# Fitting a nanobody to a bacterial YbaK domain

How does a binder cover greasy side chains while also satisfying the charges and exposed backbone that lie among them? That is the problem posed by this site on a bacterial YbaK/aminoacyl-tRNA synthetase-associated domain-containing protein. All structures and binding outcomes here come from computation, not measurement.

Target sequence: MTRGEVEAWLKEKGIPFEVTEHEPVFTIEEMERLGLTKLGTVCKNLFLRDGKGTKHFLVVMREDRRADLKRLSAQLNASRLSFASAERLMKYLGLTQGAVTPLGILNDASHQVIVVLDKGLLGEKRLGIHPCENTATLWISCPDLLKVVELCGNPLIEENFD

Starting nanobody: DVQLVESGGGLVQPGGSLRLSCAASGRDFSINVMGWFRQAPGKEREFIGAIDLSGGSTYYALSEKGRFTISRDNSKNTLYLQMNSLRPEDTAVYYCAAMGHLTLASDEAVEYWGQGTLVTVSS

A model of the two together, with the target as the first chain:
């Protein structure tokens, strides 16, 4: 789905959101320089696979945490986690590099991608995520993001990243 | 494992140009993106730009303002950074990086770093 299709889907489901347009950004530091981190809680997103490449995890975490793939493998009871290939990113989420987002699960026809949510995001009123492109930030509450995951039917795991 | 070796740094006058090279060897199937970072003395390492290894799409940080171009030679497994209209504030150690993804992850997505090559821009 394109950005326009994602926004249309959210409107159809009655899910409120706001959008801020900006230049392409690729790091949290760039987001800070543009003042975007003052508008809400910006998320980091990682697309991972297990050692066999049969399970895929979309991690949504607070920007002030760092991912430790060995620790995360143990927490998820998964074999050796690694970053999924660009082919897998396109196949399962319909996304290119620079635009990894939990909204990519709208493209997951089999609903196999496991969403891993940082418990530190629970209750946040304004999460910042990409709307499948990196020239805008979509602002959504964490409860509404969880509703998106529920409506899509993807598995959800809440984890501690502290 | 992947090894990255940068070359092409040196002294250049303001307004000049340099092309940096990064020779990659080894294999890691979790690497999807290669890119360039730089670190000026006393500053944090900053992102310059990157290239998607599957589709060849390029991505640039806001700060480079169209003066820098990233390209890749698949046959030689080599990444390039073409730098034009160089300014004294471009003086830094330039690092090649191999990354899992290029999203709102900080440098934590970098799996492999090169040792760096020094670029000095002064009259």
């Amino acid at each position: 789905m394109t950005r326009g299709e994602v926004e249309a889907w959210l409107k159809e489901k009655g899910i409120p959101f706001e959008v801020t347009e900006h230049e392409p950004v690729f790091t949290i530091e760039e987001m800070e320089r543009l003042g975007l981190t003052k508008l809400g809680t910006v998320c980091k997103n990682l697309f991972l696979r297990d050692g066999k490449g049969t399970k895929h995890f979309l991690v949504v975490m607070r920007e002030d945490r760092r991912a430790d793939l060995k620790r995360l493998s143990a927490q998820l009871n998964a074999s050796r986690l690694s970053f999924a290939s660009a082919e897998r990113l396109m196949k399962y989420l319909g996304l290119t590099q620079g635009a990894v987002t939990p909204l990519g699960i709208l493209n997951d026809a089999s609903h196999q991608v496991i969403v891993v949510l940082d418990k530190g995001l629970l209750g946040e009123k304004r999460l910042g995520i990409h709307p499948c492109e990196n020239t805008a930030t979509l602002w959504i509450s964490c409860p509404d993001l969880l509703k998106v995951v529920e409506l899509c039917g993807n598995p959800l795991i809440e984890e501690n990243f502290d | 494992d992947v090894q990255l070796v940068e070359s092409g740094g040196g002294l250049v006058q303001p307004g000049g140009s340099l092309r940096l090279s990064c020779a990659a060897s080894g294999r890691d199937f979790s690497i999807n993106v290669m890119g360039w970072f730089r670190q000026a003395p006393g500053k944090e390492r900053e992102f310059i730009g990157a290239i998607d290894l599957s589709g060849g799409s390029t991505y640039y940080a806001l700060s480079e303002k169209g003066r820098f171009t990233i390209s890749r030679d698949n046959s030689k497994n080599t990444l390039y950074l073409q730098m034009n209209s160089l300014r004294p504030e471009d003086t830094a150690v330039y690092y090649c990086a191999a990354m899992g993804h290029l999203t709102l992850a900080s440098d934590e997505a970098v799996e492999y770093w090169g040792q760096g090559t020094l670029v000095t821009v002064s009259s």

Numbering runs sequentially along each chain and follows no antibody scheme. At the outset, the binder's CDR3 loop makes most of the contacts, meeting the target's Phe26, Phe47 and Phe83 and pairing acidic side chains with its Lys44 and Arg66. Each design is made from, and compared with, the best one so far, called the parent sequence. Mutations are always in the binder.

## Gly100 to Ala

Does Gly100 to Ala weaken or strengthen the binder's predicted grip on the target?

It greatly strengthens the predicted grip, and this design becomes the parent sequence. In CDR3, glycine only grazes target Phe83 and Gln97, whereas alanine rests against Phe83 and forms a backbone hydrogen bond with target Ala86. Binder His101 gains contacts with target Ala84 and Leu89, although binder Glu111 loses its packing against Phe83. The methyl group probably both covers some aromatic surface and steadies a flexible loop.

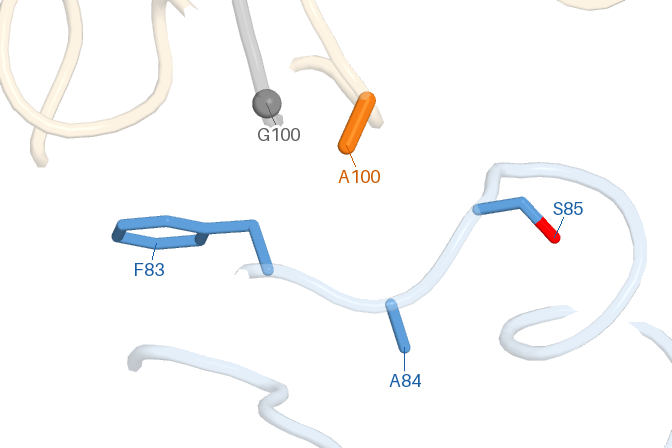
Gly100 to Ala beside target Phe83, Ala84 and Ser85, with the old residue gray, the new one orange and the target blue. Each close-up shows one of several predicted models, with close polar atoms joined by dashes; a bond that most other predictions lack is treated as absent in the text.

## Ser30 to Asp

Would one expect the Ser30 to Asp design to bind less well than the parent sequence?

No, better binding is expected, and the mutation is carried forward. This CDR1 serine has no lasting partner, but aspartate forms a salt bridge with target Arg49. Nearby, binder Asn32 gains contact with target Ala86, while binder Val33 slips from target Gln97. The new charge pair is the likeliest source of the gain.

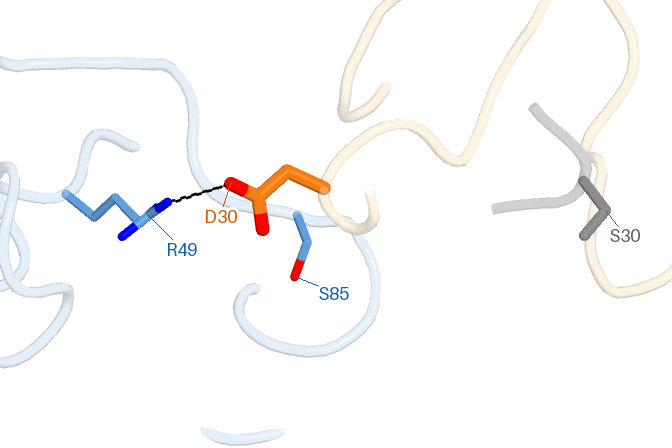
Ser30 to Asp near target Arg49 and Ser85, with the old binder laid onto the new pose.

## Leu104 to Phe

What is the call on Leu104 to Phe: keep, cut or indifferent?

Cut; predicted binding worsens. This CDR3 leucine lies against target Val25, Phe26, Thr27, Ile28 and His130. Phenylalanine gives up Val25 and reaches target Met31 and Val42. Touching more residues need not mean fitting better, and the rigid ring may suit this surface less well than a branched chain.

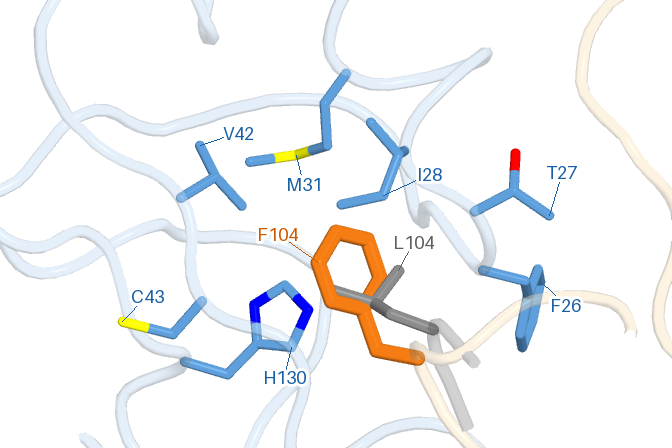
Leu104 to Phe among target Phe26, Ile28, Met31, Val42 and His130.

## Asp52 to Arg

Does Asp52 to Arg loosen or tighten the modelled hold on the target?

It loosens the modelled hold sharply. The CDR2 aspartate only brushes target Gln97. Arginine presses against it, but binder Tyr59 loses its packing there and binder Leu102 loses its backbone hydrogen bond to the same glutamine. The long, positive side chain appears to displace more useful partners.

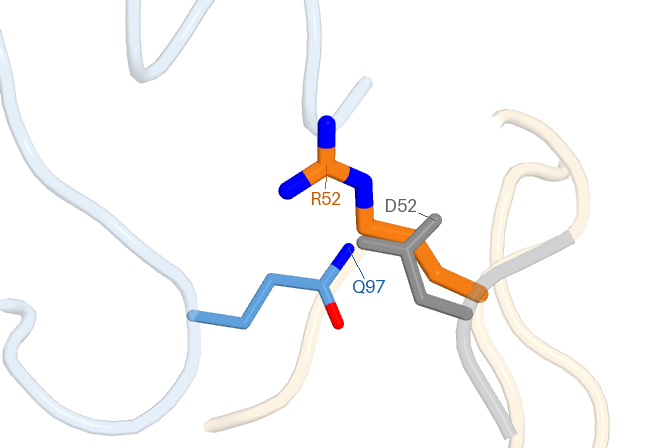
Asp52 to Arg beside target Gln97.

## Leu102 to Pro

Is the Leu102 to Pro design expected to bind less well than the parent sequence?

Yes, it is predicted to bind far less well. Leucine nestles against target Phe26 and Gln97, and its backbone hydrogen-bonds to Gln97 and Gly98. With proline, no reliable bound arrangement emerges, so its contacts are unknown. Proline lacks an amide hydrogen and restricts the backbone, either of which could disrupt this stretch of CDR3.

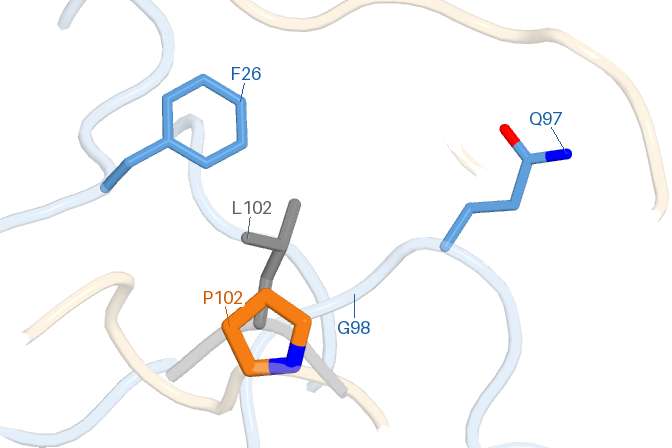
Leu102 to Pro with target Phe26, Gln97 and Gly98.

## Asn32 to Ser, Ser57 to Thr and His101 to Tyr

Keep, cut or indifferent: how do Asn32 to Ser, Ser57 to Thr and His101 to Tyr fare together?

Indifferent; computed binding is about level, and the parent sequence stays. Serine at 32 loses the hydrogen bond to target Ala86, and position 57 in CDR2 has no steady contact either way. Tyrosine at 101 keeps histidine's packing against target Phe47, Phe83 and Leu89, reaches Val100, and hydrogen-bonds to the backbone of Phe47 in place of Ala84. Gains and losses may cancel, but the separate effects are unknown.

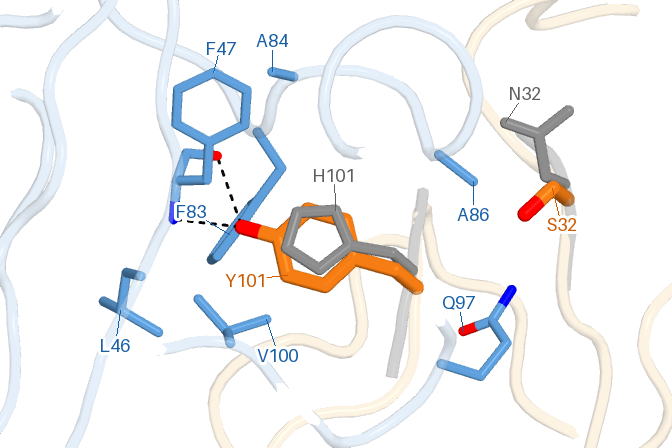
His101 to Tyr and Asn32 to Ser with target Phe47, Phe83, Ala86 and Val100.

## Asn32 to Asp

Is the predicted grip weaker or stronger with Asn32 to Asp?

Neither; the predicted grip is essentially unchanged, so asparagine stays. Aspartate preserves the contacts with target Ala86 and adds a hydrogen bond to the backbone of target Glu87, while binder Lys65 pairs with target Glu23. The cost of drawing charged groups out of water may offset these additions.

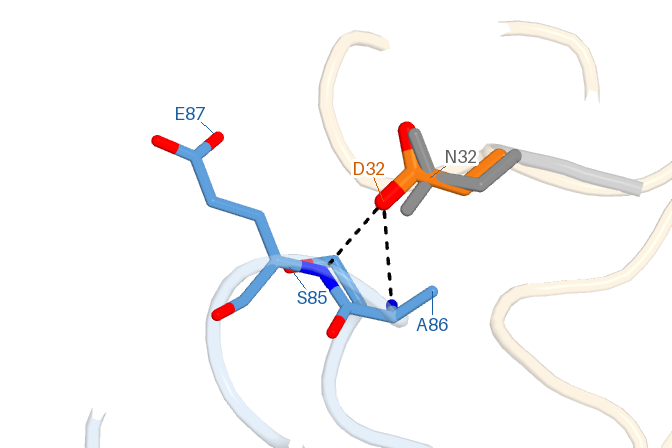
Asn32 to Asp beside target Ser85, Ala86 and Glu87.

## Asp52 to Glu

Is the Asp52 to Glu design predicted to bind less well than the parent sequence?

No, comparable binding is expected, and aspartate remains. The longer acid turns a glancing contact with target Gln97 into packing, without evident benefit. Since arginine also reaches Gln97, its penalty more likely reflects its charge or greater bulk than that contact alone.

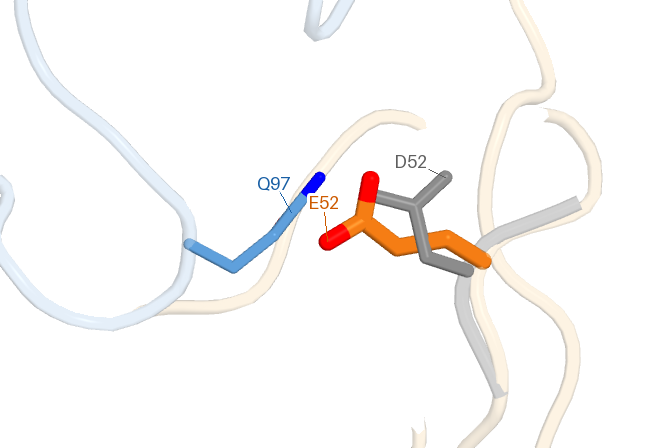
Asp52 to Glu beside target Gln97.

## Glu111 to Ile

What is the verdict on Glu111 to Ile: keep, cut or indifferent?

Cut; modelled binding worsens. Near the end of CDR3, glutamate skims target Ser82 and Phe83, while isoleucine holds no steady contact. Elsewhere, binder Lys65 gains a salt bridge to target Glu23. These contacts do not readily explain the loss.

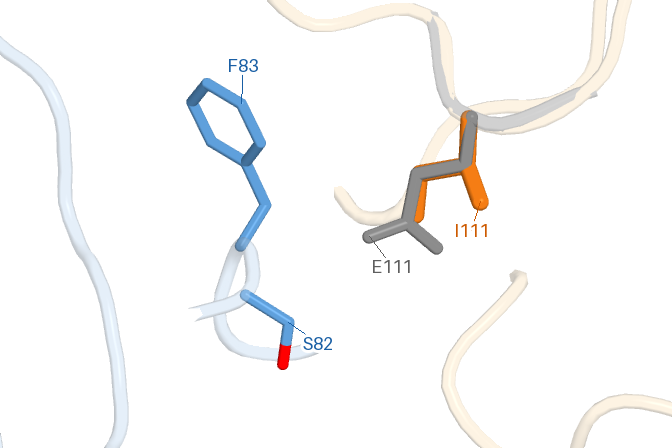
Glu111 to Ile near target Ser82 and Phe83.

## Ala100 to Phe, Leu102 to Asp and Thr103 to Leu

Do Ala100 to Phe, Leu102 to Asp and Thr103 to Leu together weaken or strengthen the computed grip?

They weaken the predicted grip severely, and the binder can no longer be placed with confidence. In the parent sequence, Ala100 touches target Phe83, Leu102 covers target Phe26, and Thr103 hydrogen-bonds to the backbone of target Asn45. Crowding at 100 or a charge against Phe26 could be responsible, but no single mutation can be blamed.

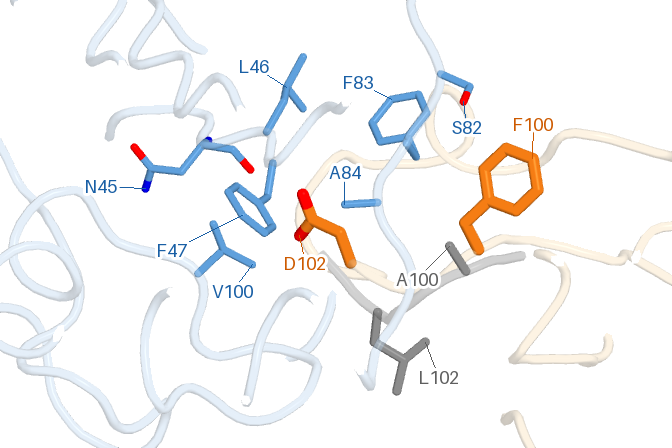
Leu102 to Asp and Ala100 to Phe with target Asn45, Phe47, Phe83 and Val100.

## Ala105 to Gln

Is the Ala105 to Gln design expected to bind less well than the parent sequence?

Yes, its predicted binding is weaker. At this CDR3 position both residues lean on target Lys44, so the contacts leave the loss unexplained. Perhaps confining a longer, polar side chain costs something that no new hydrogen bond repays.

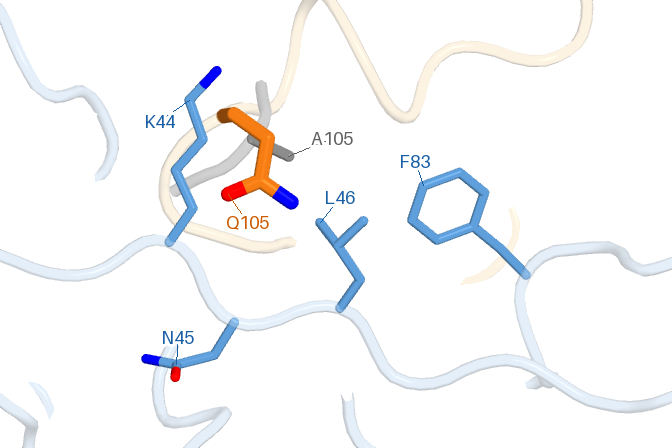
Ala105 to Gln near target Lys44, Asn45, Leu46 and Phe83.

## Ser106 to Ala

Keep, cut or indifferent for Ser106 to Ala?

Indifferent; predicted binding is flat, and the mutation is not adopted. Both small residues sit against target Thr27, which suggests that the serine hydroxyl contributes little to this part of CDR3.

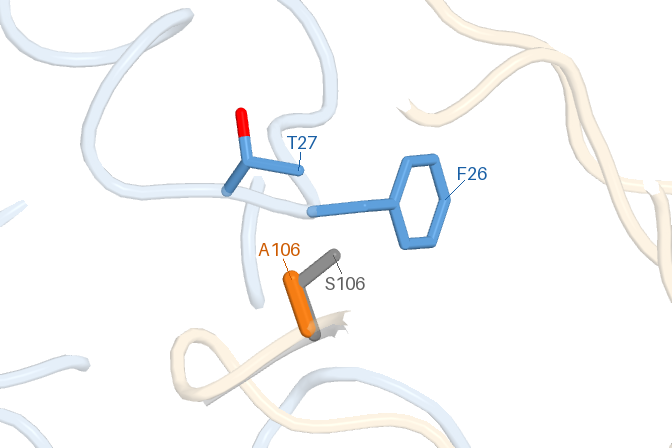
Ser106 to Ala beside target Phe26 and Thr27.

## Thr103 to Asp, Leu104 to Phe and Ser106 to Ile

Is the modelled hold looser or tighter with Thr103 to Asp, Leu104 to Phe and Ser106 to Ile?

It is predicted to be much looser. Aspartate at 103 loses the hydrogen bond to target Asn45 and leaves a charge near the nonpolar target Leu46 and Val100. Phenylalanine at 104 again reaches target Met31 and Val42, and position 106 moves from target Thr27 to Phe26. The phenylalanine is unfavorable alone, and the poorly partnered aspartate may deepen the loss, though its share is not isolated.

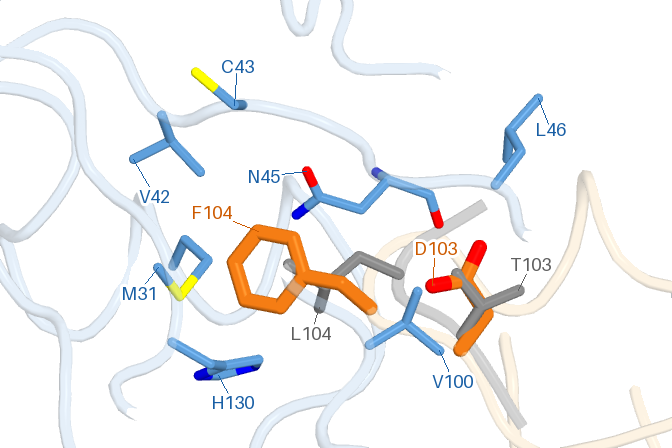
Leu104 to Phe and Thr103 to Asp with target Met31, Val42, Asn45 and Val100.

## Phe29 to Ser, His101 to Tyr and Ser106 to Val

Is a design combining Phe29 to Ser, His101 to Tyr and Ser106 to Val expected to bind less well than the parent sequence?

No, better binding is predicted, and this design becomes the parent sequence. Position 29 in CDR1 has no stable target contact before or after. Tyrosine at 101 again hydrogen-bonds to the backbone of target Phe47 and reaches target Val100. Valine at 106 trades target Thr27 for Phe26, and both it and binder Ala105 form backbone hydrogen bonds with that phenylalanine.

Binder Asn32 loses its hydrogen bond to target Ala86, and binder Ala100 its packing against target Phe83. The new backbone pairing may outweigh these losses, but the credit belongs to the three mutations as a set.

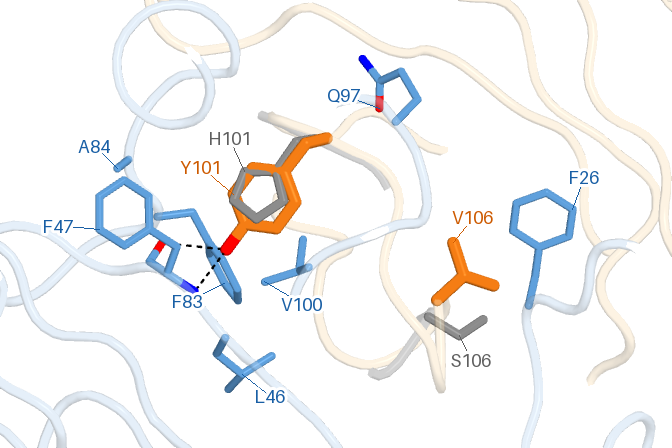
His101 to Tyr and Ser106 to Val with target Phe26, Phe47, Phe83 and Val100.

## Val33 to Ile, Leu102 to Ile and Glu111 to Met

What is the call on Val33 to Ile, Leu102 to Ile and Glu111 to Met: keep, cut or indifferent?

Indifferent; computed binding hardly moves, and the parent sequence stands. Isoleucine at 33 in CDR1 settles against target Gln97, which valine only grazes. Isoleucine at 102 preserves leucine's packing and backbone hydrogen bonds, and methionine at 111 meets target Phe83 as glutamate now does. The set is probably tolerated because the existing contacts survive.

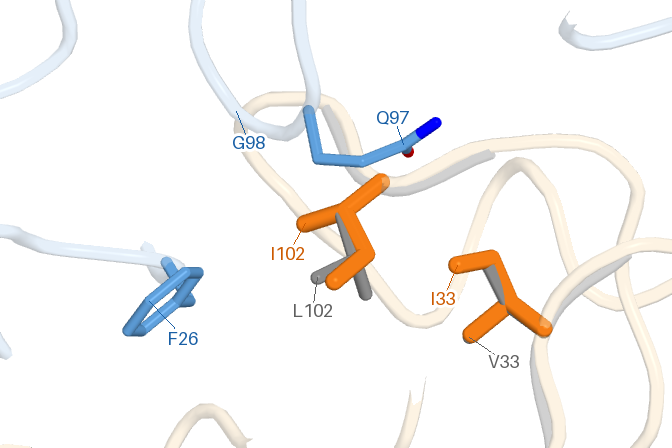
Leu102 to Ile and Val33 to Ile beside target Phe26, Gln97 and Gly98.

## Thr103 to Leu

Does Thr103 to Leu alone weaken or strengthen the predicted grip?

Neither; the modelled grip is much the same, and threonine stays. Leucine exchanges the hydrogen bond to target Asn45 and contact with target Val100 for packing against target Phe83, apparently an even trade. This hints that the earlier severe loss involving this mutation owes more to positions 100 and 102, although the parent sequence differs.

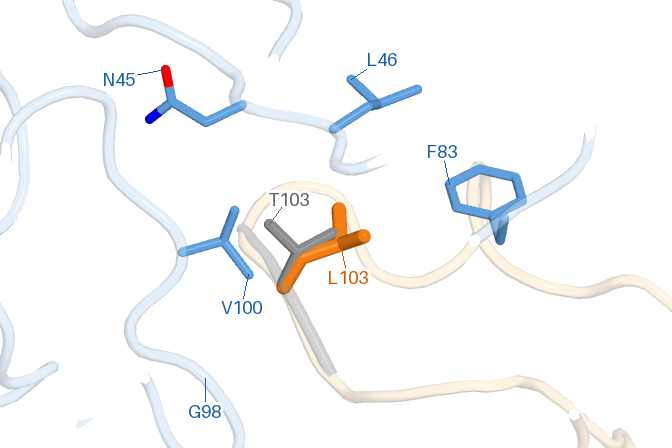
Thr103 to Leu among target Asn45, Phe83 and Val100.

## Ala109 to Ile

Keep, cut or indifferent for Ala109 to Ile?

Indifferent; predicted binding is level, and alanine stays. Either residue at this CDR3 position touches target Phe83. Binder Asn32 regains its hydrogen bond to target Ala86, while binder Asp107 loses its salt bridge to target Arg66, and the two changes may balance.

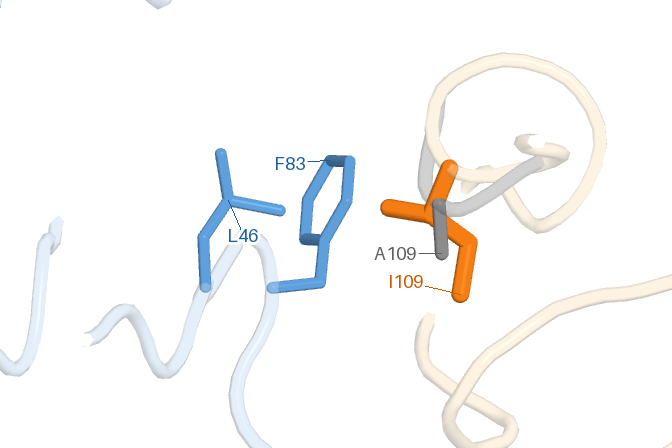
Ala109 to Ile near target Leu46 and Phe83.

## What does this target want from a binder?

The best design overall combines Phe29 to Ser, Ser30 to Asp, Gly100 to Ala, His101 to Tyr and Ser106 to Val. It is predicted to bind far better than the starting nanobody, with a confidently modelled interface.

Final sequence: DVQLVESGGGLVQPGGSLRLSCAASGRDSDINVMGWFRQAPGKEREFIGAIDLSGGSTYYALSEKGRFTISRDNSKNTLYLQMNSLRPEDTAVYYCAAMAYLTLAVDEAVEYWGQGTLVTVSS

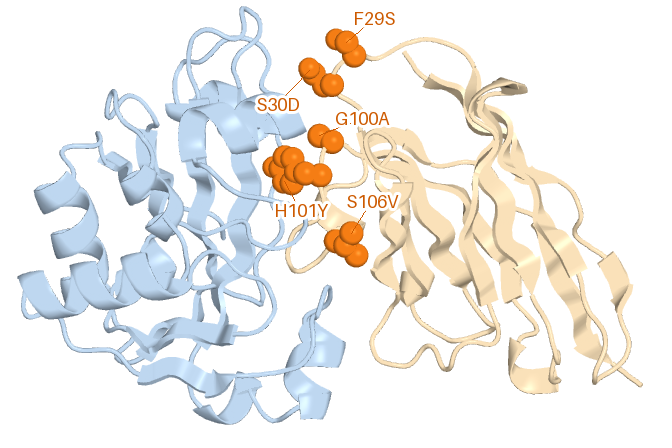
The whole final complex, with the target pale blue, the binder pale orange and the side chains that differ from the start as orange spheres.

The predictions favor a CDR3 that combines moderate nonpolar side chains with backbone hydrogen bonds. They prefer alanine to glycine at 100, and they accommodate a hydrogen-bonding ring at 101 against target Phe47, Phe83 and Leu89. Branched aliphatic residues at 102, 104 and 106 gather around target Phe26, while the loop's backbone pairs with target Phe26 and Gly98. Binder Phe47 and Tyr59 help cover the same ring, and binder Leu62 meets target Glu30 and Leu34.

Around this core, the predictions favor acids facing the target's bases: binder Asp30 with Arg49, Asp107 with Arg66, and Glu108 with Lys44 and Arg66. They disfavor proline at 102, arginine at 52, phenylalanine at 104, glutamine at 105 and isoleucine at 111, as well as the combinations that put aspartate at 102 or 103 alongside bulkier neighbors. Added bulk or an extra contact often brings no predicted gain, so each should be weighed against what it displaces.